The target was a 2Fe-2S ferredoxin-type domain-containing protein from bacteria.

Target sequence: MLILKQFNLENIKITFKVDGIETSVVGEKDKTVLDSAIDNDIDAPYSCRGGACATCIGKIKNGKVELEQNYILTDSELEDGLILTCQAYPKSENIYIDIDDV

Starting minibinder sequence: DEFEDFIKKAYKLTKKLKKKLKKRYGDGVTIEVEFEPEYDKKRKKDVLYVSLYVYVYDKNGELKEYYNELMYTPKRKKRSEKIFKIMLKEILQ

Modelled complex:
């Protein structure tokens, strides 16, 4: 049982590129990458007024995330690295997300 | 003024989408795009909310509704244009 918990990603580092500035923060496996950005005062874009939101889109350039829900991005866009930061949970120890160039 | 260029581009792109949807679904297509400027106290700047509504009657006569929104800020213009295109592309799926 403890061996299966080796994927409990305790040393998560998320780097965001926002408005030309790269900032690295400590991530958590049970926190979305968007919440990690906001909790660390990164001005990441979001809008949640209607429940369907494209504003939070980012591009993962290193690492892995898992989306809890996705009703906006096509399979082709996911293959290009696009993610919904408001739905994305870390699945690797090092993650790089570009907010500017999606 | 800082929102006007984006509004013009959004209308142009929305008209292109409407032509494609009418080709696929005929005259049962309605597309509305709405723009709402708002002062965002948290960010201490003006933002533009862009709301896209699409109503399509399919071949069975059933109404299909689509809604999505984008918060636009001028310093992220290039990003916002790409995201608006993604919103429009989703409807064509």
């Amino acid at each position: 049982m403890l061996i299966l918990k080796q994927f409990n990603l305790e040393n998560i580092k998320i780097t965001f590129k926002v408005d030309g500035i790269e900032t690295s923060v400590v991530g958590e496996k049970d926190k979305t990458v968007l919440d990690s950005a906001i909790d660390n005062d990164i001005d990441a874009p979001y809008s949640c007024r209607g429940g369907a939101c494209a504003t939070c889109i980012g591009k993962i350039k290193n690492g892995k995330v898992e989306l809890e829900q996705n009703y906006i991005l096509t399979d082709s866009e996911l293959e290009d690295g696009l993610i919904l930061t408001c739905q994305a949970y870390p699945k690797s120890e090092n993650i790089y997300i570009d907010i500017d160039d999606v | 003024d800082e929102f006007e260029d984006f509004i013009k581009k959004a209308y142009k792109l929305t008209k292109k989408l409407k032509k494609k949807l009418k080709k696929r679904y005929g005259d049962g297509v309605t597309i509305e795009v709405e723009f709402e400027p708002e002062y965002d106290k948290k960010r201490k700047k003006d933002v533009l909310y862009v709301s896209l509504y699409v109503y399509v009657y399919d071949k069975n006569g059933e109404l299909k509704e689509y809604y999505n929104e984008l918060m636009y800020t001028p310093k992220r213009k290039k990003r916002s244009e790409k995201i608006f295109k993604i919103m429009l592309k989703e409807i064509l799926q």

All structures and binding effects described here were predicted by computation, and none was measured experimentally.

## Variant 1: K45I

Binder K45, on the second strand, formed a salt bridge with target D43. Its replacement with isoleucine was predicted to be tolerated, and the starting design remained the running best. I45 made no lasting contact with the target. The lost bridge may have been dispensable because binder R43 and R76 also paired with D43.

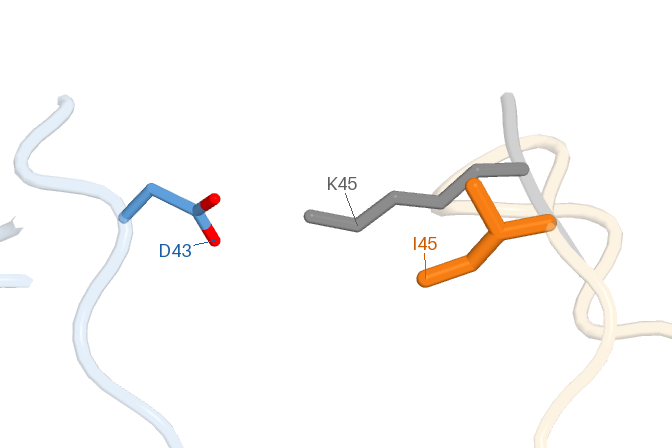
K45I near target D43, with the old side chain in gray, the new one in orange and the target residue in blue. Dashes in these pictures mark polar contacts in a single prediction; the text goes by what most predictions agree on, which may be fewer bonds.

## Variant 2: Y49R

Y49R replaced a second-strand tyrosine that lay against target R49. The predicted effect was neutral, and the change was not kept. The new arginine hydrogen-bonded to target S47 but brought its positive charge close to target R49, which lost its salt bridge with binder E36. Gain and loss plausibly cancelled.

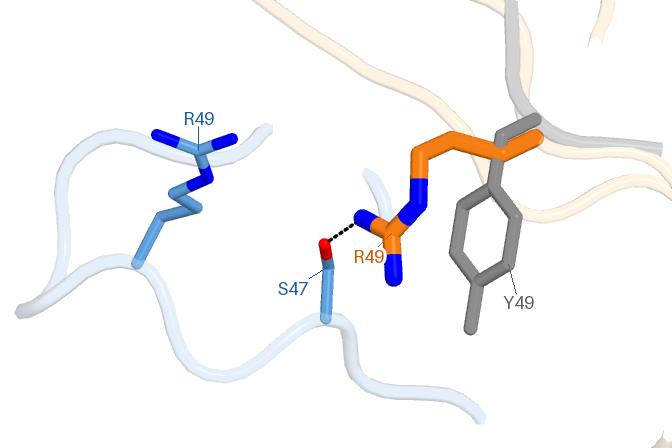
The binder replacement Y49R beside target S47 and R49.

## Variant 3: Y67N

On the binder's third strand, Y67 only grazed target G50 and A52. Replacing it with asparagine was predicted to be advantageous, and this variant became the running best. N67 had just a glancing contact with A52, so the contacts did not explain the gain. A small polar side chain may simply have been easier to accommodate than a bulky ring.

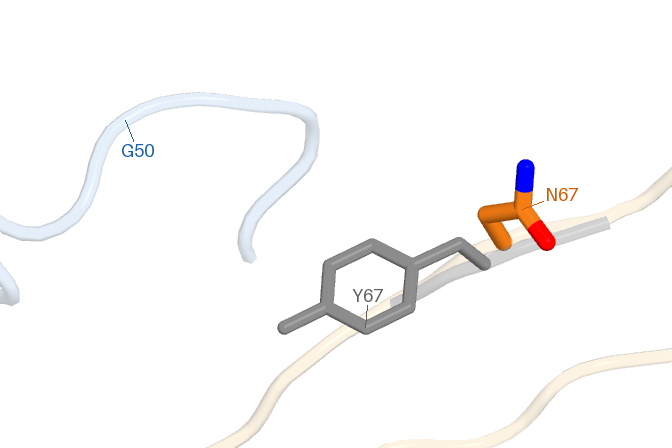
Y67N with target G50.

## Variant 4: E36Q/Y49K

These replacements altered two partners of target R49: binder E36, which formed a salt bridge to it from the first strand, and binder Y49, which rested against it. The pair was predicted to be damaging and was discarded. Neither Q36 nor K49 held on to the target, and binder E69 lost its backbone hydrogen bonds to target A52 and A54. Removing a negative charge and adding a positive one probably made the sheet less hospitable to the target's arginine, although the two effects could not be separated.

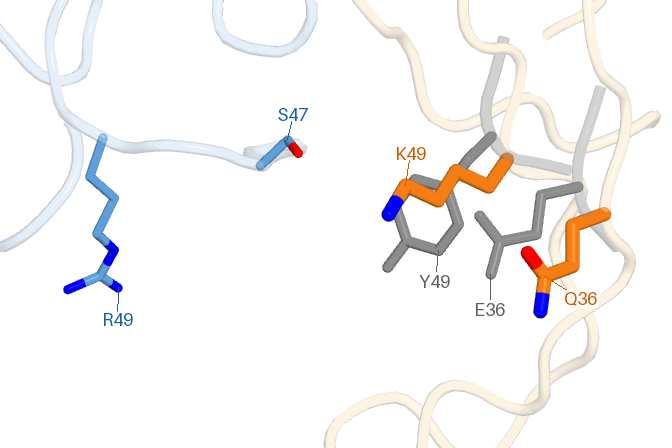
E36Q/Y49K with target S47 and R49.

## Variant 5: K75E/E90R

Two binder charges were reversed together. K75, in a loop, had formed salt bridges with target D19 and D43, while E90, on the second helix, had leaned on target I72. The combination was predicted to be tolerated and was not adopted. E75 disengaged, as might be expected of an acid facing other acids. R90 lay against target Y71 and I72 and hydrogen-bonded to the Y71 backbone, perhaps offsetting that loss.

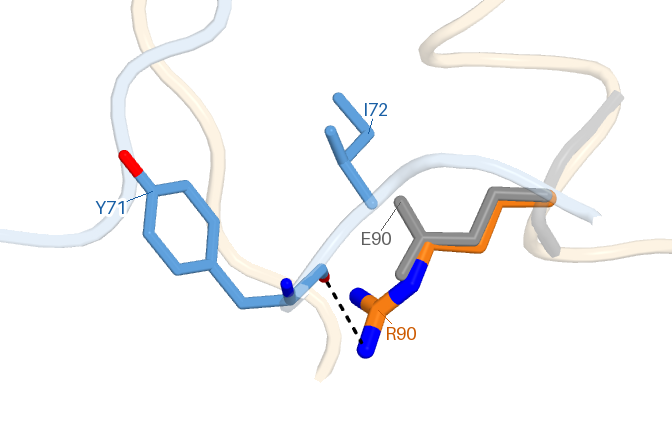
E90R beside target Y71 and I72.

## Variant 6: R76L

From its loop, binder R76 formed salt bridges with target D19 and D43, hydrogen-bonded to the D43 backbone and touched target P45. Leucine in its place was predicted to be damaging, so arginine stayed. L76 merely brushed target P45 and D100, and binder K82 lost its bridge to target D101. The likely reason was that a hydrocarbon side chain offered this acidic patch neither charge nor hydrogen bond donors.

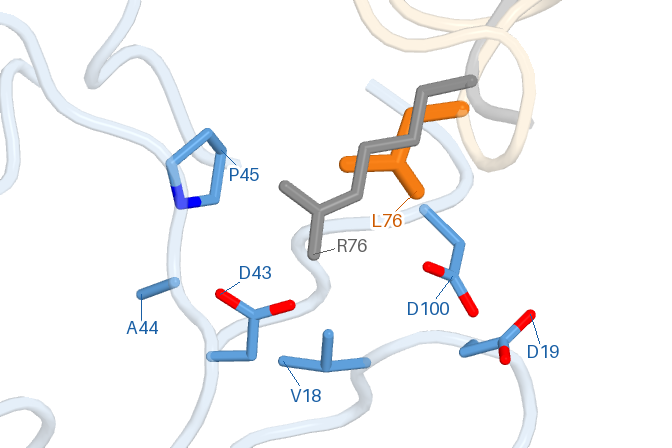
R76L among target residues including D19, D43, P45 and D100.

## Variant 7: E69H/E90W

Binder E69, on the third strand, formed a salt bridge with target R49 and paired its backbone with those of target A52 and A54; binder E90 contacted target I72. Introducing histidine and tryptophan, respectively, was predicted to be damaging, and neither was kept. H69 contacted target S47, C53 and T55 but gave up the bridge and the backbone pairing. W90 stayed against I72 and hydrogen-bonded to the target Y71 backbone. Disturbed strand pairing was a plausible cause, though neither replacement was tested alone.

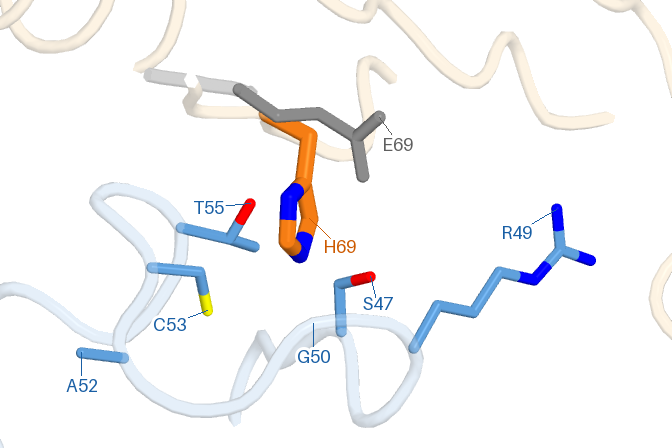
E69H with target S47, R49, G50, A52, C53 and T55.

## Variant 8: K42V

K42V removed a binder loop lysine that hydrogen-bonded to target Y46. The prediction showed essentially no change, and the running best stood. Valine could not make that bond and found no other partner, suggesting that the bond had contributed little.

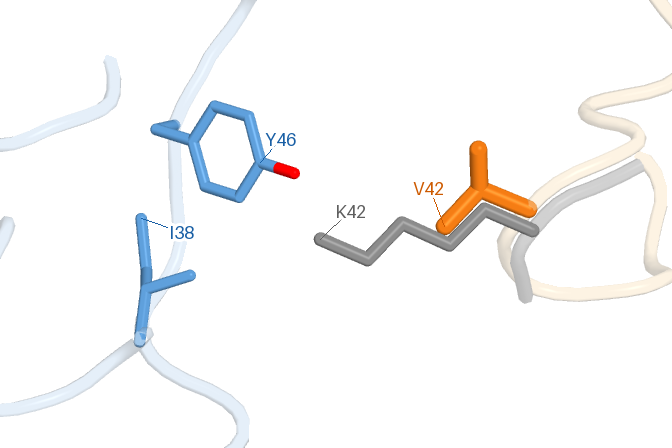
K42V with target I38 and Y46.

## Variant 9: K75R/K82I

Here arginine replaced binder K75, a partner of target D19 and D43, and isoleucine replaced binder K82, which bridged from the second helix to target D101 and lay against V102. This variant was predicted to be severely damaging and was set aside. The complex could not be modelled reliably, leaving no new contacts to interpret. Because K75R preserved charge, suspicion fell on the loss of the positive group beside D101, but K82I was not isolated.

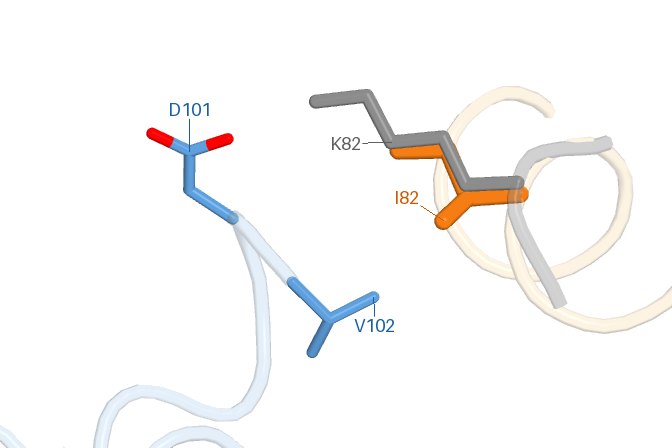
K82I near target D101 and V102, with the variant superimposed on the earlier design's pose.

## Variant 10: N68F/E90A

Binder N68, on the third strand, sat loosely beside target A52, C53, A54 and I72, and binder E90 also touched I72. Changing them to phenylalanine and alanine was predicted to be advantageous, and both joined Y67N in the running best.

F68 settled against A52 and I72, while A90 kept the I72 contact. Binder N67 gained a backbone-to-backbone hydrogen bond with A52, and binder K45 formed a salt bridge with target D43. An aromatic ring probably covered this nonpolar patch better than an amide, and removing a nearby charge may have helped. The credit belonged to the pair.

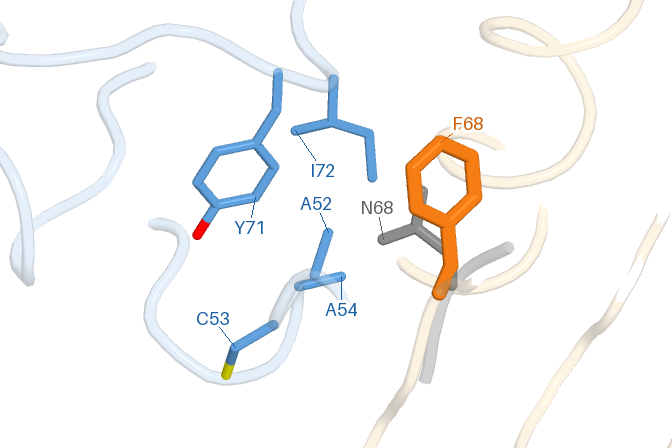
N68F with target A52, C53, A54, Y71 and I72.

## Variant 11: E69L

In the new running best, binder E69 hydrogen-bonded to target S47 and the backbone of target R49, lay along R49, and paired its backbone with target A52 and A54. Leucine here was predicted to be tolerated but was not retained. L69 nestled against target R49 and C53 and preserved the backbone bond to A54. Nonpolar contact apparently made up for the missing hydrogen bonds.

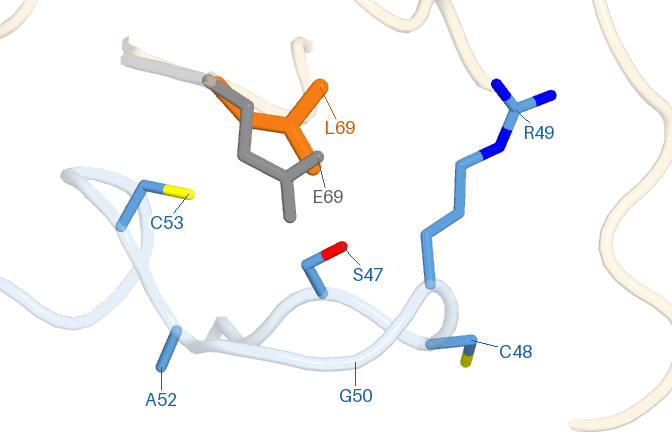
E69L among target residues including S47, R49, A52 and C53.

## Variant 12: V50T

Binder V50, on the second strand, had no persistent partner on the target. Threonine was predicted to make no appreciable difference, and the running best was unchanged. T50 also stayed clear of the target, and its similar branched shape probably suited the strand.

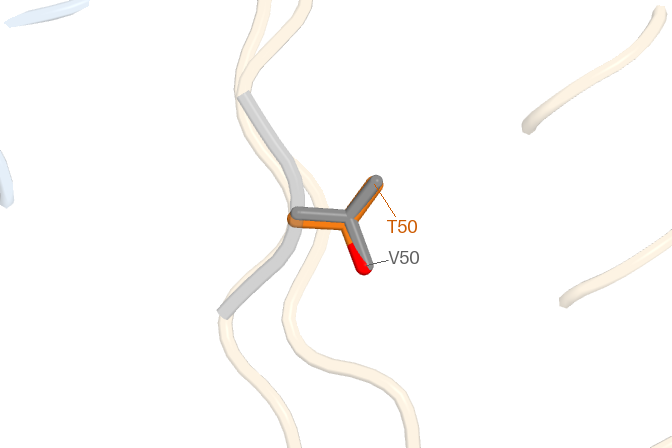
V50T, with no target residue near enough to be drawn.

## Variant 13: E2D

E2D shortened an acidic side chain near the binder's amino terminus, away from the interface. It was predicted to be tolerated and was not carried forward. D2 likewise did not reach the target, which presumably explained the indifference.

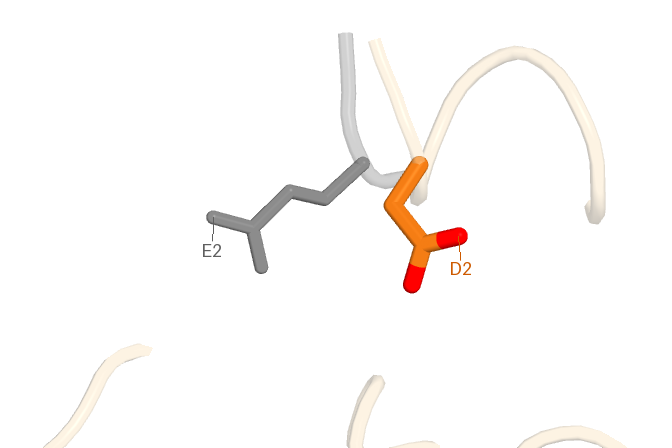
E2D, with no target residue close by.

## Variant 14: Y72F

Y72F removed the hydroxyl from a third-strand binder residue that did not engage the target. With a neutral prediction, the running best stayed in place. F72 remained out of contact, and the bridge between binder K45 and target D43 disappeared, again suggesting that this bridge mattered little.

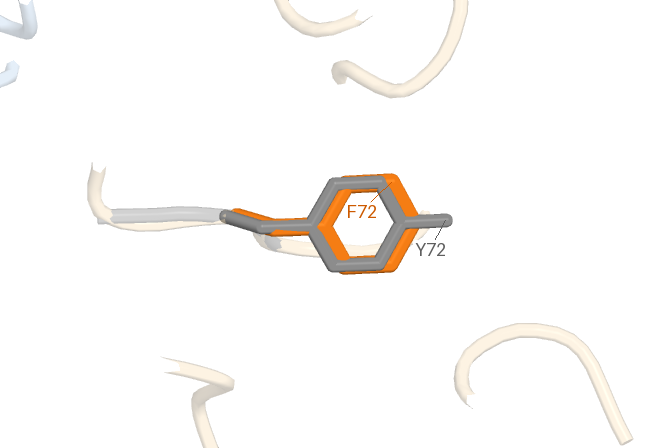
The binder replacement Y72F, with no target residue in range.

## Variant 15: R79N

Binder R79 reached from the second helix to hydrogen-bond with the backbones of target T55, I57 and I99, while lying against P45 and I99. Shortening it to asparagine was predicted to be damaging, and R79 was retained. N79 bonded to the backbones of target I99 and V102 and touched V102, but lost P45, T55 and I57. Arginine's length and multiple donors probably let it tie together target segments that a short amide could not span.

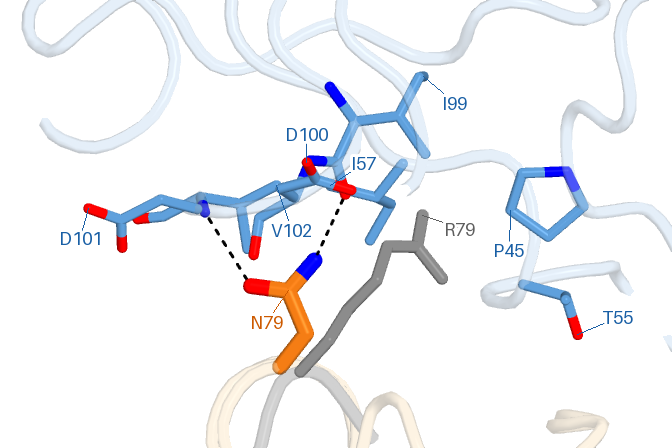
R79N among target residues including P45, T55, I57, I99 and V102.

## Variant 16: L88I/A90G

Both replacements fell on the binder's second helix, where L88 had no regular target contact and A90 met target I72. Together they were predicted to be tolerated, without displacing the running best. I88 remained uninvolved and G90 scarcely reached I72, while binder I86 gained a contact with target L82. Either the alanine methyl group added little or the new contact compensated for it.

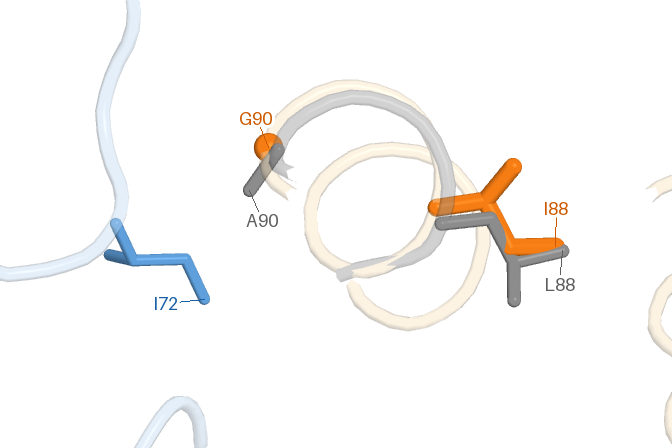
L88I/A90G with target I72.

## Variant 17: S51Y/A90K

This variant enlarged binder S51, a second-strand residue without a target partner, and binder A90, next to target I72. Predicted binding was about the same, so neither replacement was kept. Y51 found no partner either, and K90 maintained the I72 contact, probably through the hydrocarbon part of its side chain. Position 90 appeared to accept a wide range of sizes and charges.

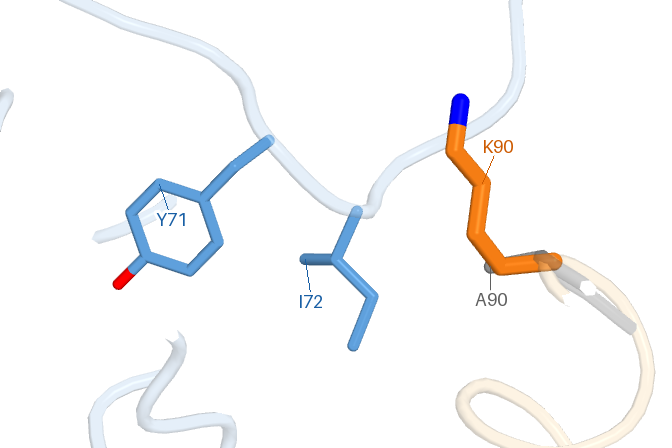
A90K beside target Y71 and I72.

## Variant 18: R76H

R76H placed histidine where the binder's arginine had bridged target D19 and D43 and touched P45. The replacement was predicted to be damaging and was rejected. H76 made only a hydrogen bond to D19, and binder R79 lost its packing against target P45 and I99. Histidine, shorter and mostly uncharged at neutral pH, probably shared leucine's shortcoming: it could not present a positive charge to both aspartates.

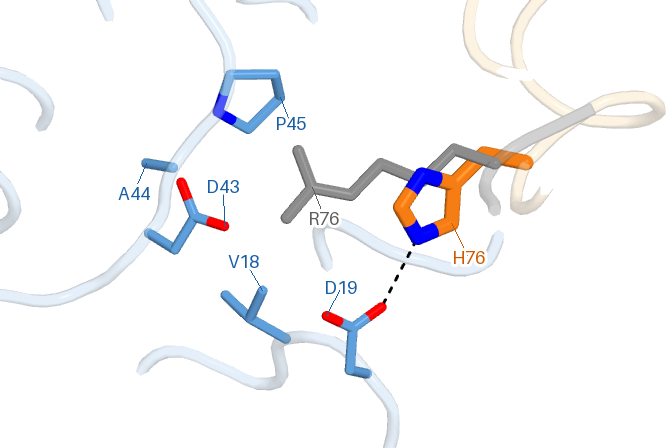
R76H with target V18, D19, D43, A44 and P45.

## Variant 19: E69Q/K75R

Glutamine replaced binder E69, which contacted target S47, R49, A52 and A54, and arginine replaced binder K75, which at this stage bridged to target D19. The pair was predicted to be tolerated and was not adopted. Q69 kept the S47 hydrogen bond, the packing against R49 and the backbone pairing, while R75 formed salt bridges with target D19 and D43. Position 69 thus seemed not to need a charge, and the acceptance of R75 pointed further to K82I as the problem in variant 9.

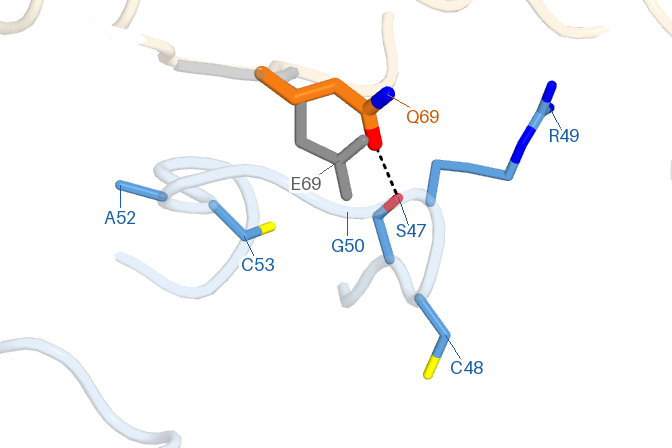
E69Q among target residues including S47, R49 and A52.

## The final design

The best design overall was Y67N/N68F/E90A, predicted to be a large improvement on the starting minibinder, with a confidently modelled interface.

Final sequence: DEFEDFIKKAYKLTKKLKKKLKKRYGDGVTIEVEFEPEYDKKRKKDVLYVSLYVYVYDKNGELKEYNFELMYTPKRKKRSEKIFKIMLKAILQ

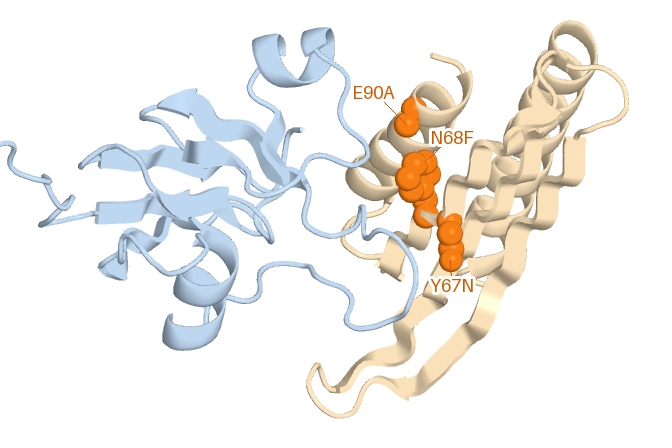
The whole final complex, with the target in pale blue, the binder in pale orange and side chains that differ from the start as orange spheres.

The predictions favored a binder whose third strand paired, backbone to backbone, with target A52 and A54. Along that strand they preferred asparagine to tyrosine at position 67, and phenylalanine at 68, introduced with alanine at 90, over the nonpolar patch of target A52 and I72. Position 69 accepted glutamate, glutamine or leucine, all of which lay against target R49 and kept at least part of the backbone pairing. Histidine, tried only with E90W, did neither.

Elsewhere the predictions favored long, positively charged binder side chains: R76 for target D19 and D43, R79 for the backbones of target T55, I57 and I99, and probably K82 for target D101. Binder positions 42, 45, 75 and 90 were more forgiving, and changes outside the interface brought no predicted benefit. The replacements to avoid were those that put shorter, uncharged residues at 76, 79 and probably 82, or that removed the acid at 36 while adding a positive charge at 49, opposite target R49.